Interviewer: The target is an anti-sigma factor antagonist from Streptomyces: MHPGARAWQTRGTCPGPNRTGERSEDTVTQSHPAQPGPLSTSYTTADGVRVVTLCGDLDHDARNRVGDLLTPPVGDGPARTVADLTGVTFMDSSGINLLIIAYKAAAASEGWVRVAGAQAPVRRVMDMVGLDAIIRCYPTVDQALAG

The starting antibody Fv is: VH: QVQLQQSGADLVRPGASVKLSCTASGFSLTLYWMHWVKQRPEQGLEWIGRILQILDITKYAPKFQDKATLTADTSSNTAYLQLSSLTSEDTAVYYCGRQGLGASWGQGTTLTVSS VL: DIVMTQSQKLMSTSVGDRVSITCKASQIVDDRVAWYQQKPGQSPKPLIYLASNRHTGVPDRFTGSGSGTDFTLTINNVQSDDLADYFCLQYKPDSFTFGAGTKLELK

The two are predicted to dock like this:
């Protein structure tokens, strides 16, 4: 048995938790507490857009943690989210469904969801299921922010 | 197992409307693009359109924009193709299909439009 | 509409041969091309997506290639079970169009 549970992502492509007072420049950066399993998450806010960085497998086990990150609480304006998938090497139908649900939630506030940095395996799954017709993919976060 | 079961063959008169069904088992159709395709013996395959029910988005080929209506019912896990103002040109086999992982087609429904 | 042209309507071959079925798009479709197999009395069966990726369960002897406007389905070591019609499909998000099909028969 060698599917995704045996494939470890490298740690050099994803931010880890930092609890000892470290700050990145003027951007708002929050790290979630360390979580069990291979998936790690963080987000920043840039110009009213949440940039959610995911590292690891985006599968059935990630559903409960990632859903809340991709669908922020009801607020006073359009929910605008970039899902940075640079550190995601595997995504199944559960991950696809999370993105669809996040899109629906954002559209309800006249916001949007965009994907950045999807690697070839993830991009092929998104194309095969037709998600590119509703969620646009960009090579980089900066390009996703520019639209 | 992913399966799509389509309604049985139908014989209808010109000018009528018909509603063909496609029931999914083994998955929830609401989360997948569901497609409809028309096939006549010497005309090949023609894409009619697709529906993503969870987002209430429907897309149609221009040729079918005023002929076809795609709907879906979550509670019965069934997709529908309604064809209006039937003519002999609508005589064909109609297939439904799921886009994505494990792409699957139904067995087809033969529609005959005859006086 | 983007027209998909399969110039070969009928191809005759022998078991063990290599066959190439071509499909040409009237506009650039990048790699958004799929291939389907249809046997008499059956629904179409998916073979290839994104020009070159095999669907699960499709034998390795089926190979898709091409990009832009020119696409090829190659069948290596043709088997008697490969007797069928073969259709290309372009599927850019706005509309989907099929080629007219290529019938493969064994001699």

How does it sit?

Designer: Every structure and binding outcome here is computed rather than measured. Numbering is sequential along each chain, with binder residues marked heavy or light.

Heavy Ile54 and Leu55 in CDR-H2 rest against a target helix around Ile100. Heavy Trp33 and Gln99 hydrogen-bond to the target backbone, while heavy Leu101 in CDR-H3 meets target Met128. Light Arg32, Leu50 and Tyr91 surround target Asp127.

Interviewer: Does heavy R50S with light Y91F give better predicted affinity?

Designer: No, poorer. Heavy Arg50 only grazes target Ala133, while light Tyr91 hydrogen-bonds to target Asp127. Losing that hydroxyl may matter, but the mutant has no reliable pose, and either swap could be responsible.

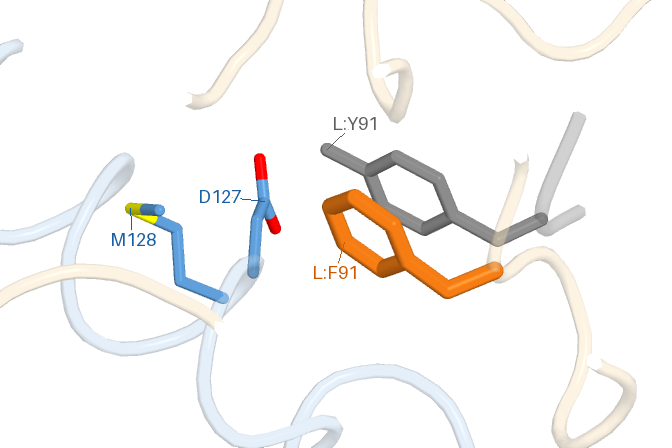
Light Y91F is shown near target Asp127 and Met128, with the old side chain gray, the new orange and the target blue. These views use one predicted model apiece and draw its polar contacts as dashes; the text goes by what most predictions agree on, which may be fewer bonds.

Interviewer: Rate heavy L55F with light L50I: helps, hurts, or neutral?

Designer: Hurts, by prediction. Heavy Leu55 nestles among target Ile100, Tyr103, Lys104 and Ile134, and light Leu50 touches target Arg124 and Asp127. Both swaps stay hydrophobic, so shape may be the problem, though the new contacts are uncertain.

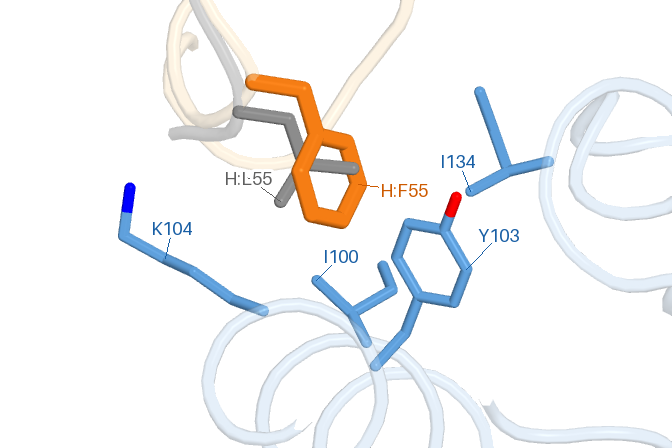
Heavy L55F is shown with target Ile100, Tyr103, Lys104 and Ile134.

Interviewer: So if I introduce heavy I57L and L101Y, does modelled binding go down?

Designer: Yes, it drops. Heavy Ile57 has no lasting contact, whereas heavy Leu101 leans on target Met128. Tyrosine's polar tip may suit that spot poorly, but the mutant cannot be placed confidently.

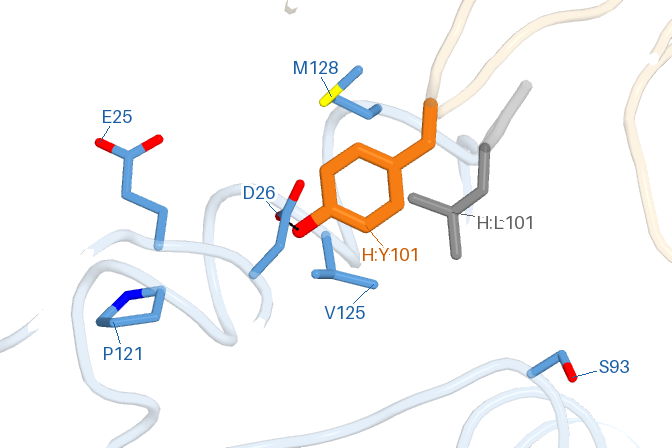
Heavy L101Y is shown with target residues including Ser93, Val125 and Met128.

Interviewer: Do heavy I54P and L55H with light P93A enhance predicted binding?

Designer: No, they reduce it. The original heavy pair covers target Ile100, and light Pro93 touches target Ala133. Proline could distort CDR-H2 and histidine adds polarity, but no dependable pose confirms either explanation.

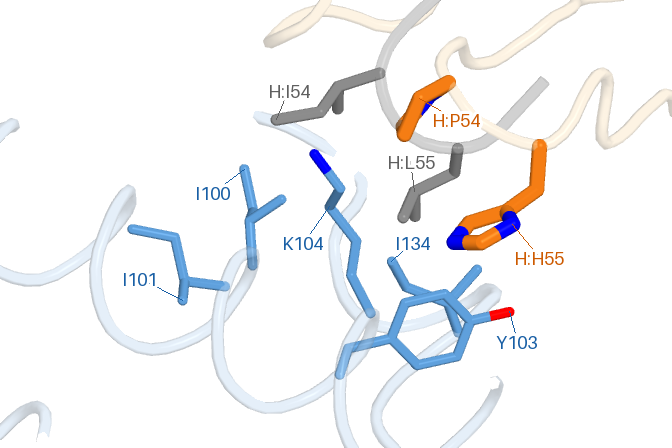
Heavy L55H and I54P are shown with target Ile100, Tyr103, Lys104 and Ile134.

Interviewer: Rate heavy L101V with light R32Y and Y91F as a modification.

Designer: Most likely harmful, the prediction says. The swaps shorten the side chain on target Met128 and remove both the charge paired with target Asp127 and Asp132 and the hydroxyl bonded to Asp127. How the mutant sits is unclear.

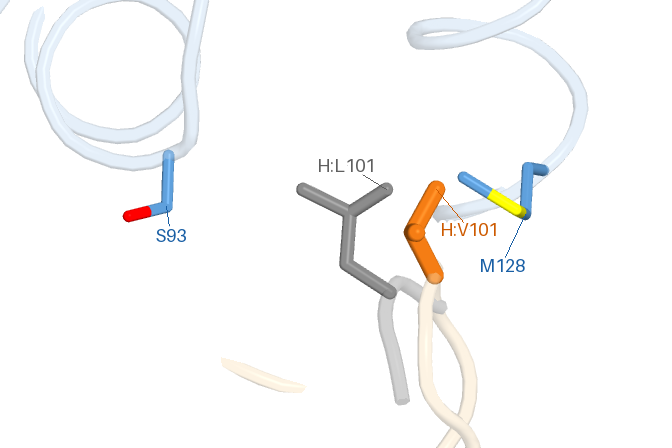
Heavy L101V is overlaid on the earlier pose near target Ser93 and Met128.

Interviewer: Does light Y91R give better predicted affinity than the current lead has?

Designer: Yes, better. In CDR-L3, tyrosine's hydrogen bond to target Asp127 gives way to a salt bridge and a hydrogen bond to that residue's backbone. Complementary charge plausibly explains the gain. This mutant becomes the current lead.

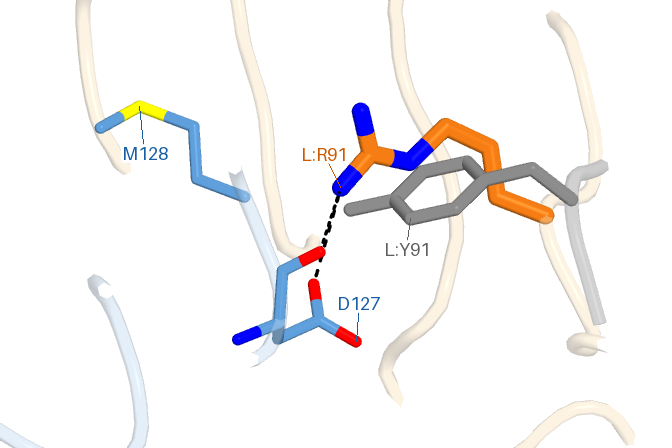
Light Y91R is shown with target Asp127 and Met128.

Interviewer: Light R32N with R91F: helps, hurts, or neutral?

Designer: Hurts badly, by prediction. Both arginines form salt bridges with target Asp127, and light Arg32 also reaches target Asp132. Neutral replacements cannot keep those bridges, which may be why no clear pose emerges.

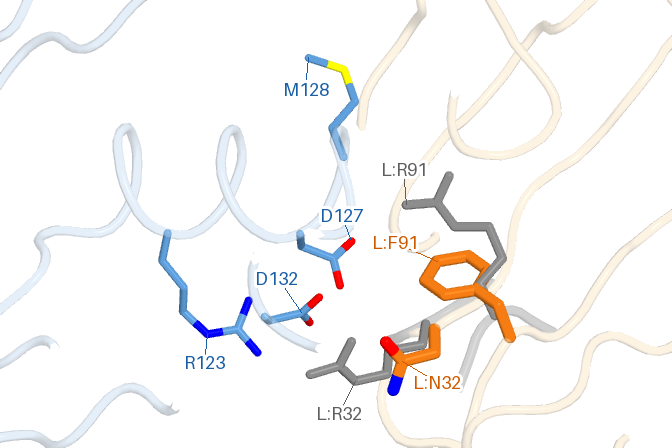
Light R91F and R32N are overlaid on the earlier pose near target Arg123, Asp127, Met128 and Asp132.

Interviewer: If I introduce heavy L55E and L101N, does modelled binding go down?

Designer: Yes, sharply. The leucines cover hydrophobic surface around target Ile100 and Met128. The new contacts are unresolved, but burying charged or polar groups there is probably costly.

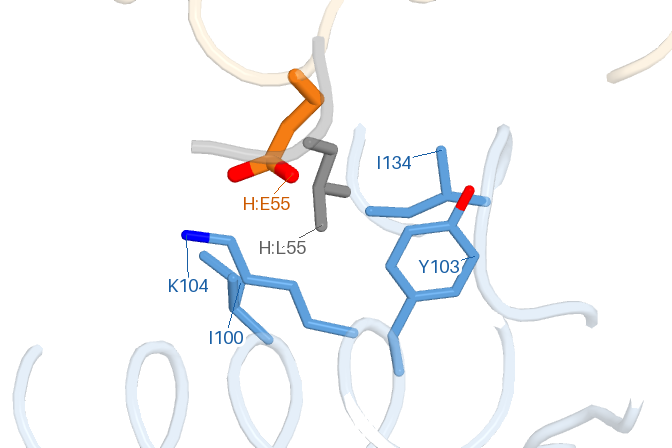
Heavy L55E is shown with target Ile100, Tyr103, Lys104 and Ile134.

Interviewer: Does light Y49F enhance predicted binding?

Designer: No, it is about unaltered. This framework ring keeps touching target Met128 and adds target Arg124, suggesting its hydroxyl is dispensable. Elsewhere, gains such as a salt bridge between light Asp31 and target Arg123 may offset losses at target Asn97 and Lys104. The swap is not kept.

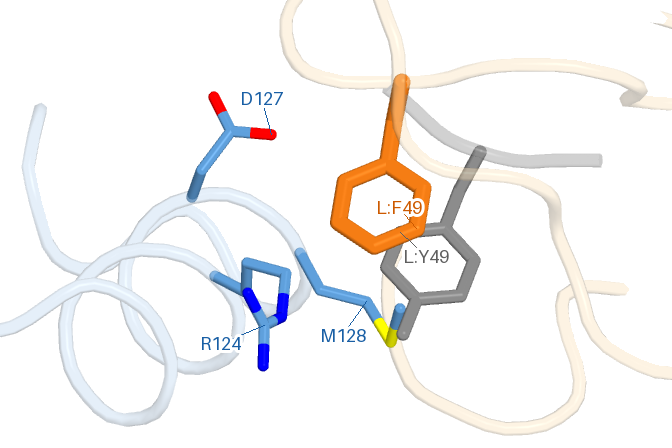
Light Y49F is shown with target Arg124, Asp127 and Met128.

Interviewer: Rate light S95P as a modification.

Designer: Most likely very harmful to predicted binding. Light Ser95 makes no consistent contact and the mutant's placement is uncertain, so contacts don't explain it. Proline may reshape the loop carrying light Arg91.

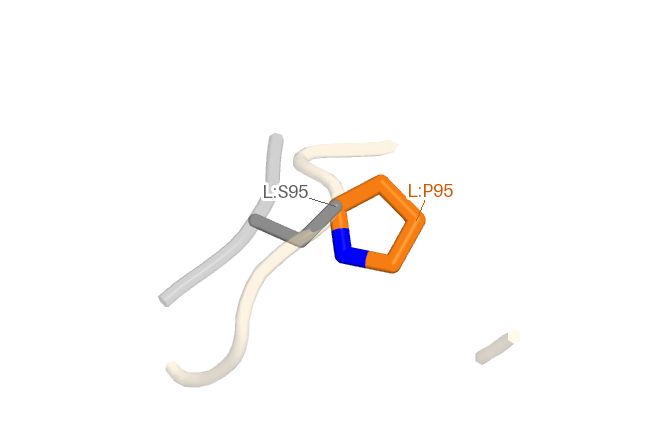
Light S95P is shown with no target residue close enough to draw.

Interviewer: Does heavy L101F with light L50S give better predicted affinity?

Designer: Yes, far better. Where heavy Leu101 touches only target Met128, phenylalanine also reaches target Asp92, Ser93, Val125 and Val129, apparently filling more space between the helices. Light Ser50 keeps target Arg124 but releases target Asp127, and light Arg91 loses its salt bridge. The ring is a plausible contributor, though neither swap is tested alone. Both enter the current lead.

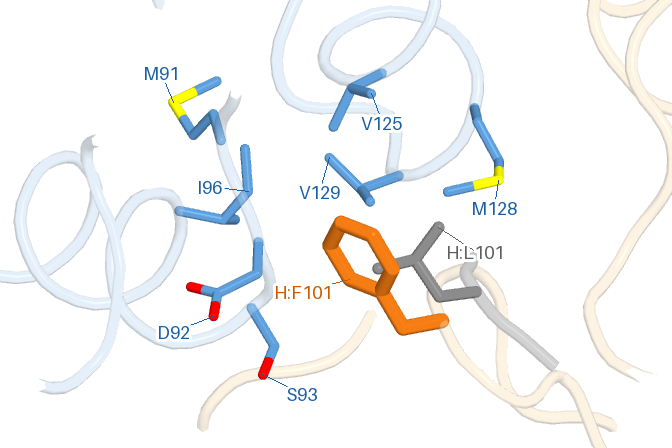
Heavy L101F is shown with target residues including Asp92, Ser93, Val125, Met128 and Val129.

Interviewer: Rate heavy L31I: helps, hurts, or neutral?

Designer: Hurts, by prediction. Either side chain at this CDR-H1 position touches target Asn97. Heavy Ile54 shifts its packing from target Lys104 to Ile100, and light Ser50 leaves target Arg124, so the altered branching may nudge the whole interface.

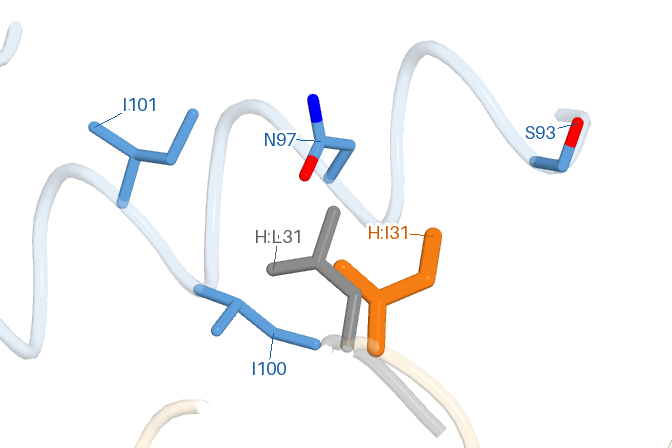
Heavy L31I is shown with target Ser93, Asn97, Ile100 and Ile101.

Interviewer: If I introduce heavy L31V, I54T and F101Y, does modelled binding go down?

Designer: Yes, steeply. Side chains meeting target Asn97 and Lys104 shrink, and the ring against target Val125 and Met128 gains a hydroxyl. Looser packing or buried polarity could be responsible, but there is no trustworthy pose to check.

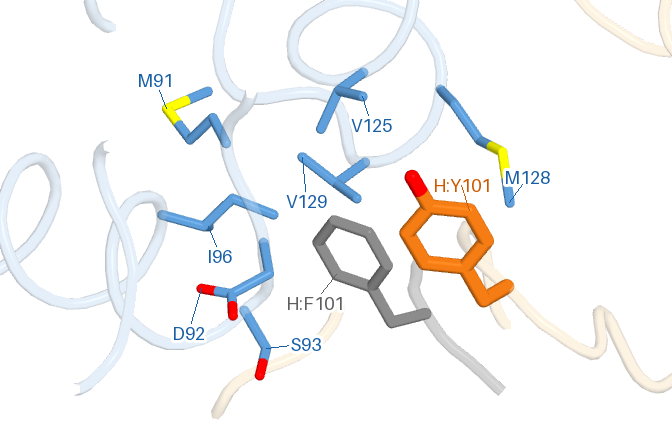
Heavy F101Y is shown with target residues including Ser93, Val125, Met128 and Val129.

Interviewer: Do heavy L31I and A103L with light R32K enhance predicted binding?

Designer: Yes, they enhance it. Heavy Ile31 keeps target Asn97 and adds Ile100. Light Lys32 bridges to target Asp127 but gives up Asp132, and heavy position 103 has no stable contact before or after. Heavy Phe101 trades target Asp92 and Ser93 for Arg124, while light Arg91 regains its backbone hydrogen bond. Since heavy L31I alone fares worse, the gain seems to need one or both companions. All three join the current lead.

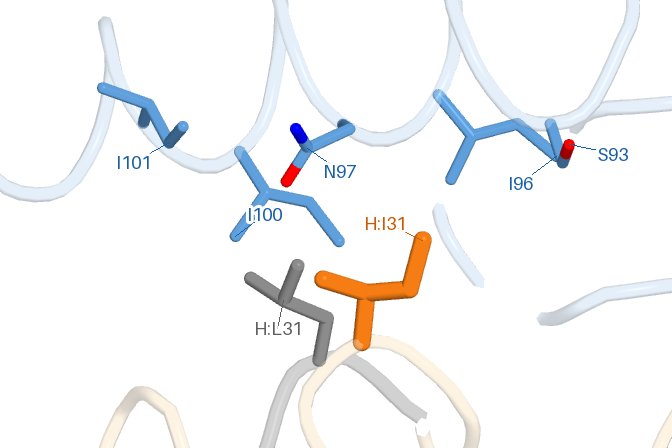
Heavy L31I is shown with target Ser93, Ile96, Asn97, Ile100 and Ile101.

Interviewer: Rate heavy T30K and Q53P with light F96W as a modification.

Designer: Most likely harmful, the prediction says. None of these positions steadily touches the target, before or after. Heavy Trp33 loses contact with target Ile134, suggesting an indirect effect.

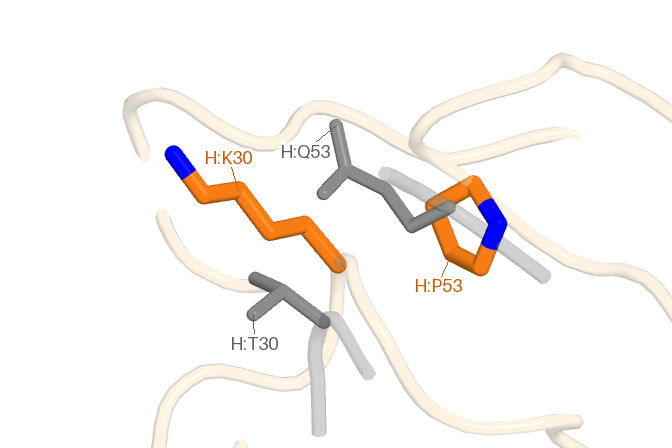
Heavy T30K and Q53P are shown with no target residue close enough to draw.

Interviewer: Do heavy L55E, F101Y and G102Y give better predicted affinity?

Designer: No, far poorer. Polar groups enter positions that cover target Ile100 and Val125, and a bulky ring replaces a glycine that just brushes target Met128. With the pose unresolved, any of them could contribute.

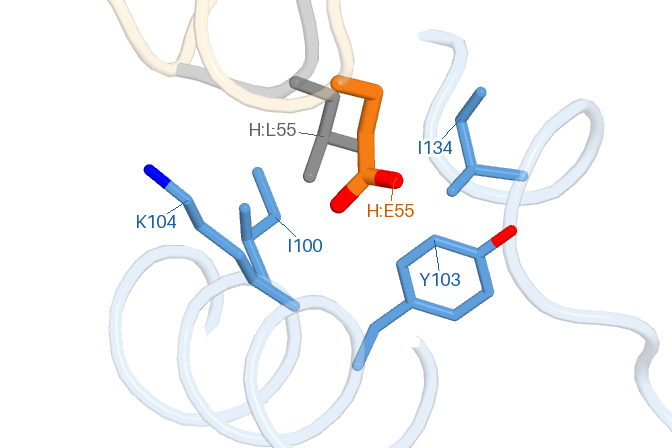
Heavy L55E is overlaid on the earlier pose near target Ile100, Tyr103, Lys104 and Ile134.

Interviewer: Which design comes out best?

Designer: The one carrying heavy L31I, L101F and A103L with light R32K, L50S and Y91R. It is predicted to bind far better than the start, with moderate confidence in its interface.

Its sequence is: VH: QVQLQQSGADLVRPGASVKLSCTASGFSLTIYWMHWVKQRPEQGLEWIGRILQILDITKYAPKFQDKATLTADTSSNTAYLQLSSLTSEDTAVYYCGRQGFGLSWGQGTTLTVSS VL: DIVMTQSQKLMSTSVGDRVSITCKASQIVDDKVAWYQQKPGQSPKPLIYSASNRHTGVPDRFTGSGSGTDFTLTINNVQSDDLADYFCLQRKPDSFTFGAGTKLELK

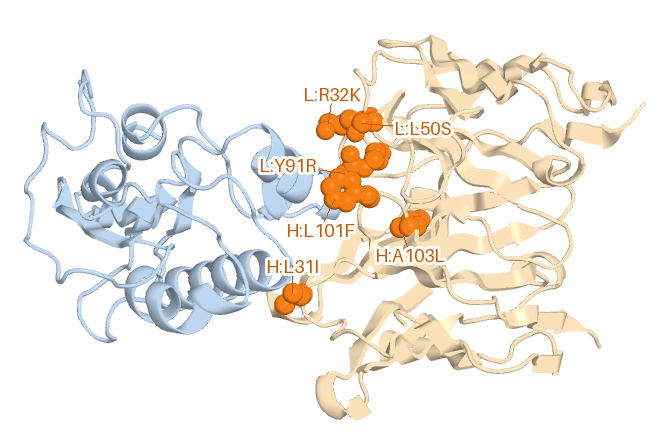
The final complex shows the target in pale blue, the binder in pale orange and the changed side chains as orange spheres.

Interviewer: What does this target want from a binder?

Designer: The predictions favor positive charge facing target Asp127, from light Arg91 and a lysine or arginine at light 32. They favor hydrophobic cover too: heavy Phe101, accompanied by light Ser50, against target Val125 and Met128, and heavy Ile54 and Leu55 around target Ile100. Light 49 accepts tyrosine or phenylalanine. Heavy Trp33 and Gln99 supply hydrogen bonds to the target backbone, though alternatives are untested.

They disfavor proline at light 95 and heavy L31I on its own. Judging only from combined swaps, they also discourage polar side chains at heavy 55 or 101, even tyrosine at the latter, and removing the positive charges around target Asp127.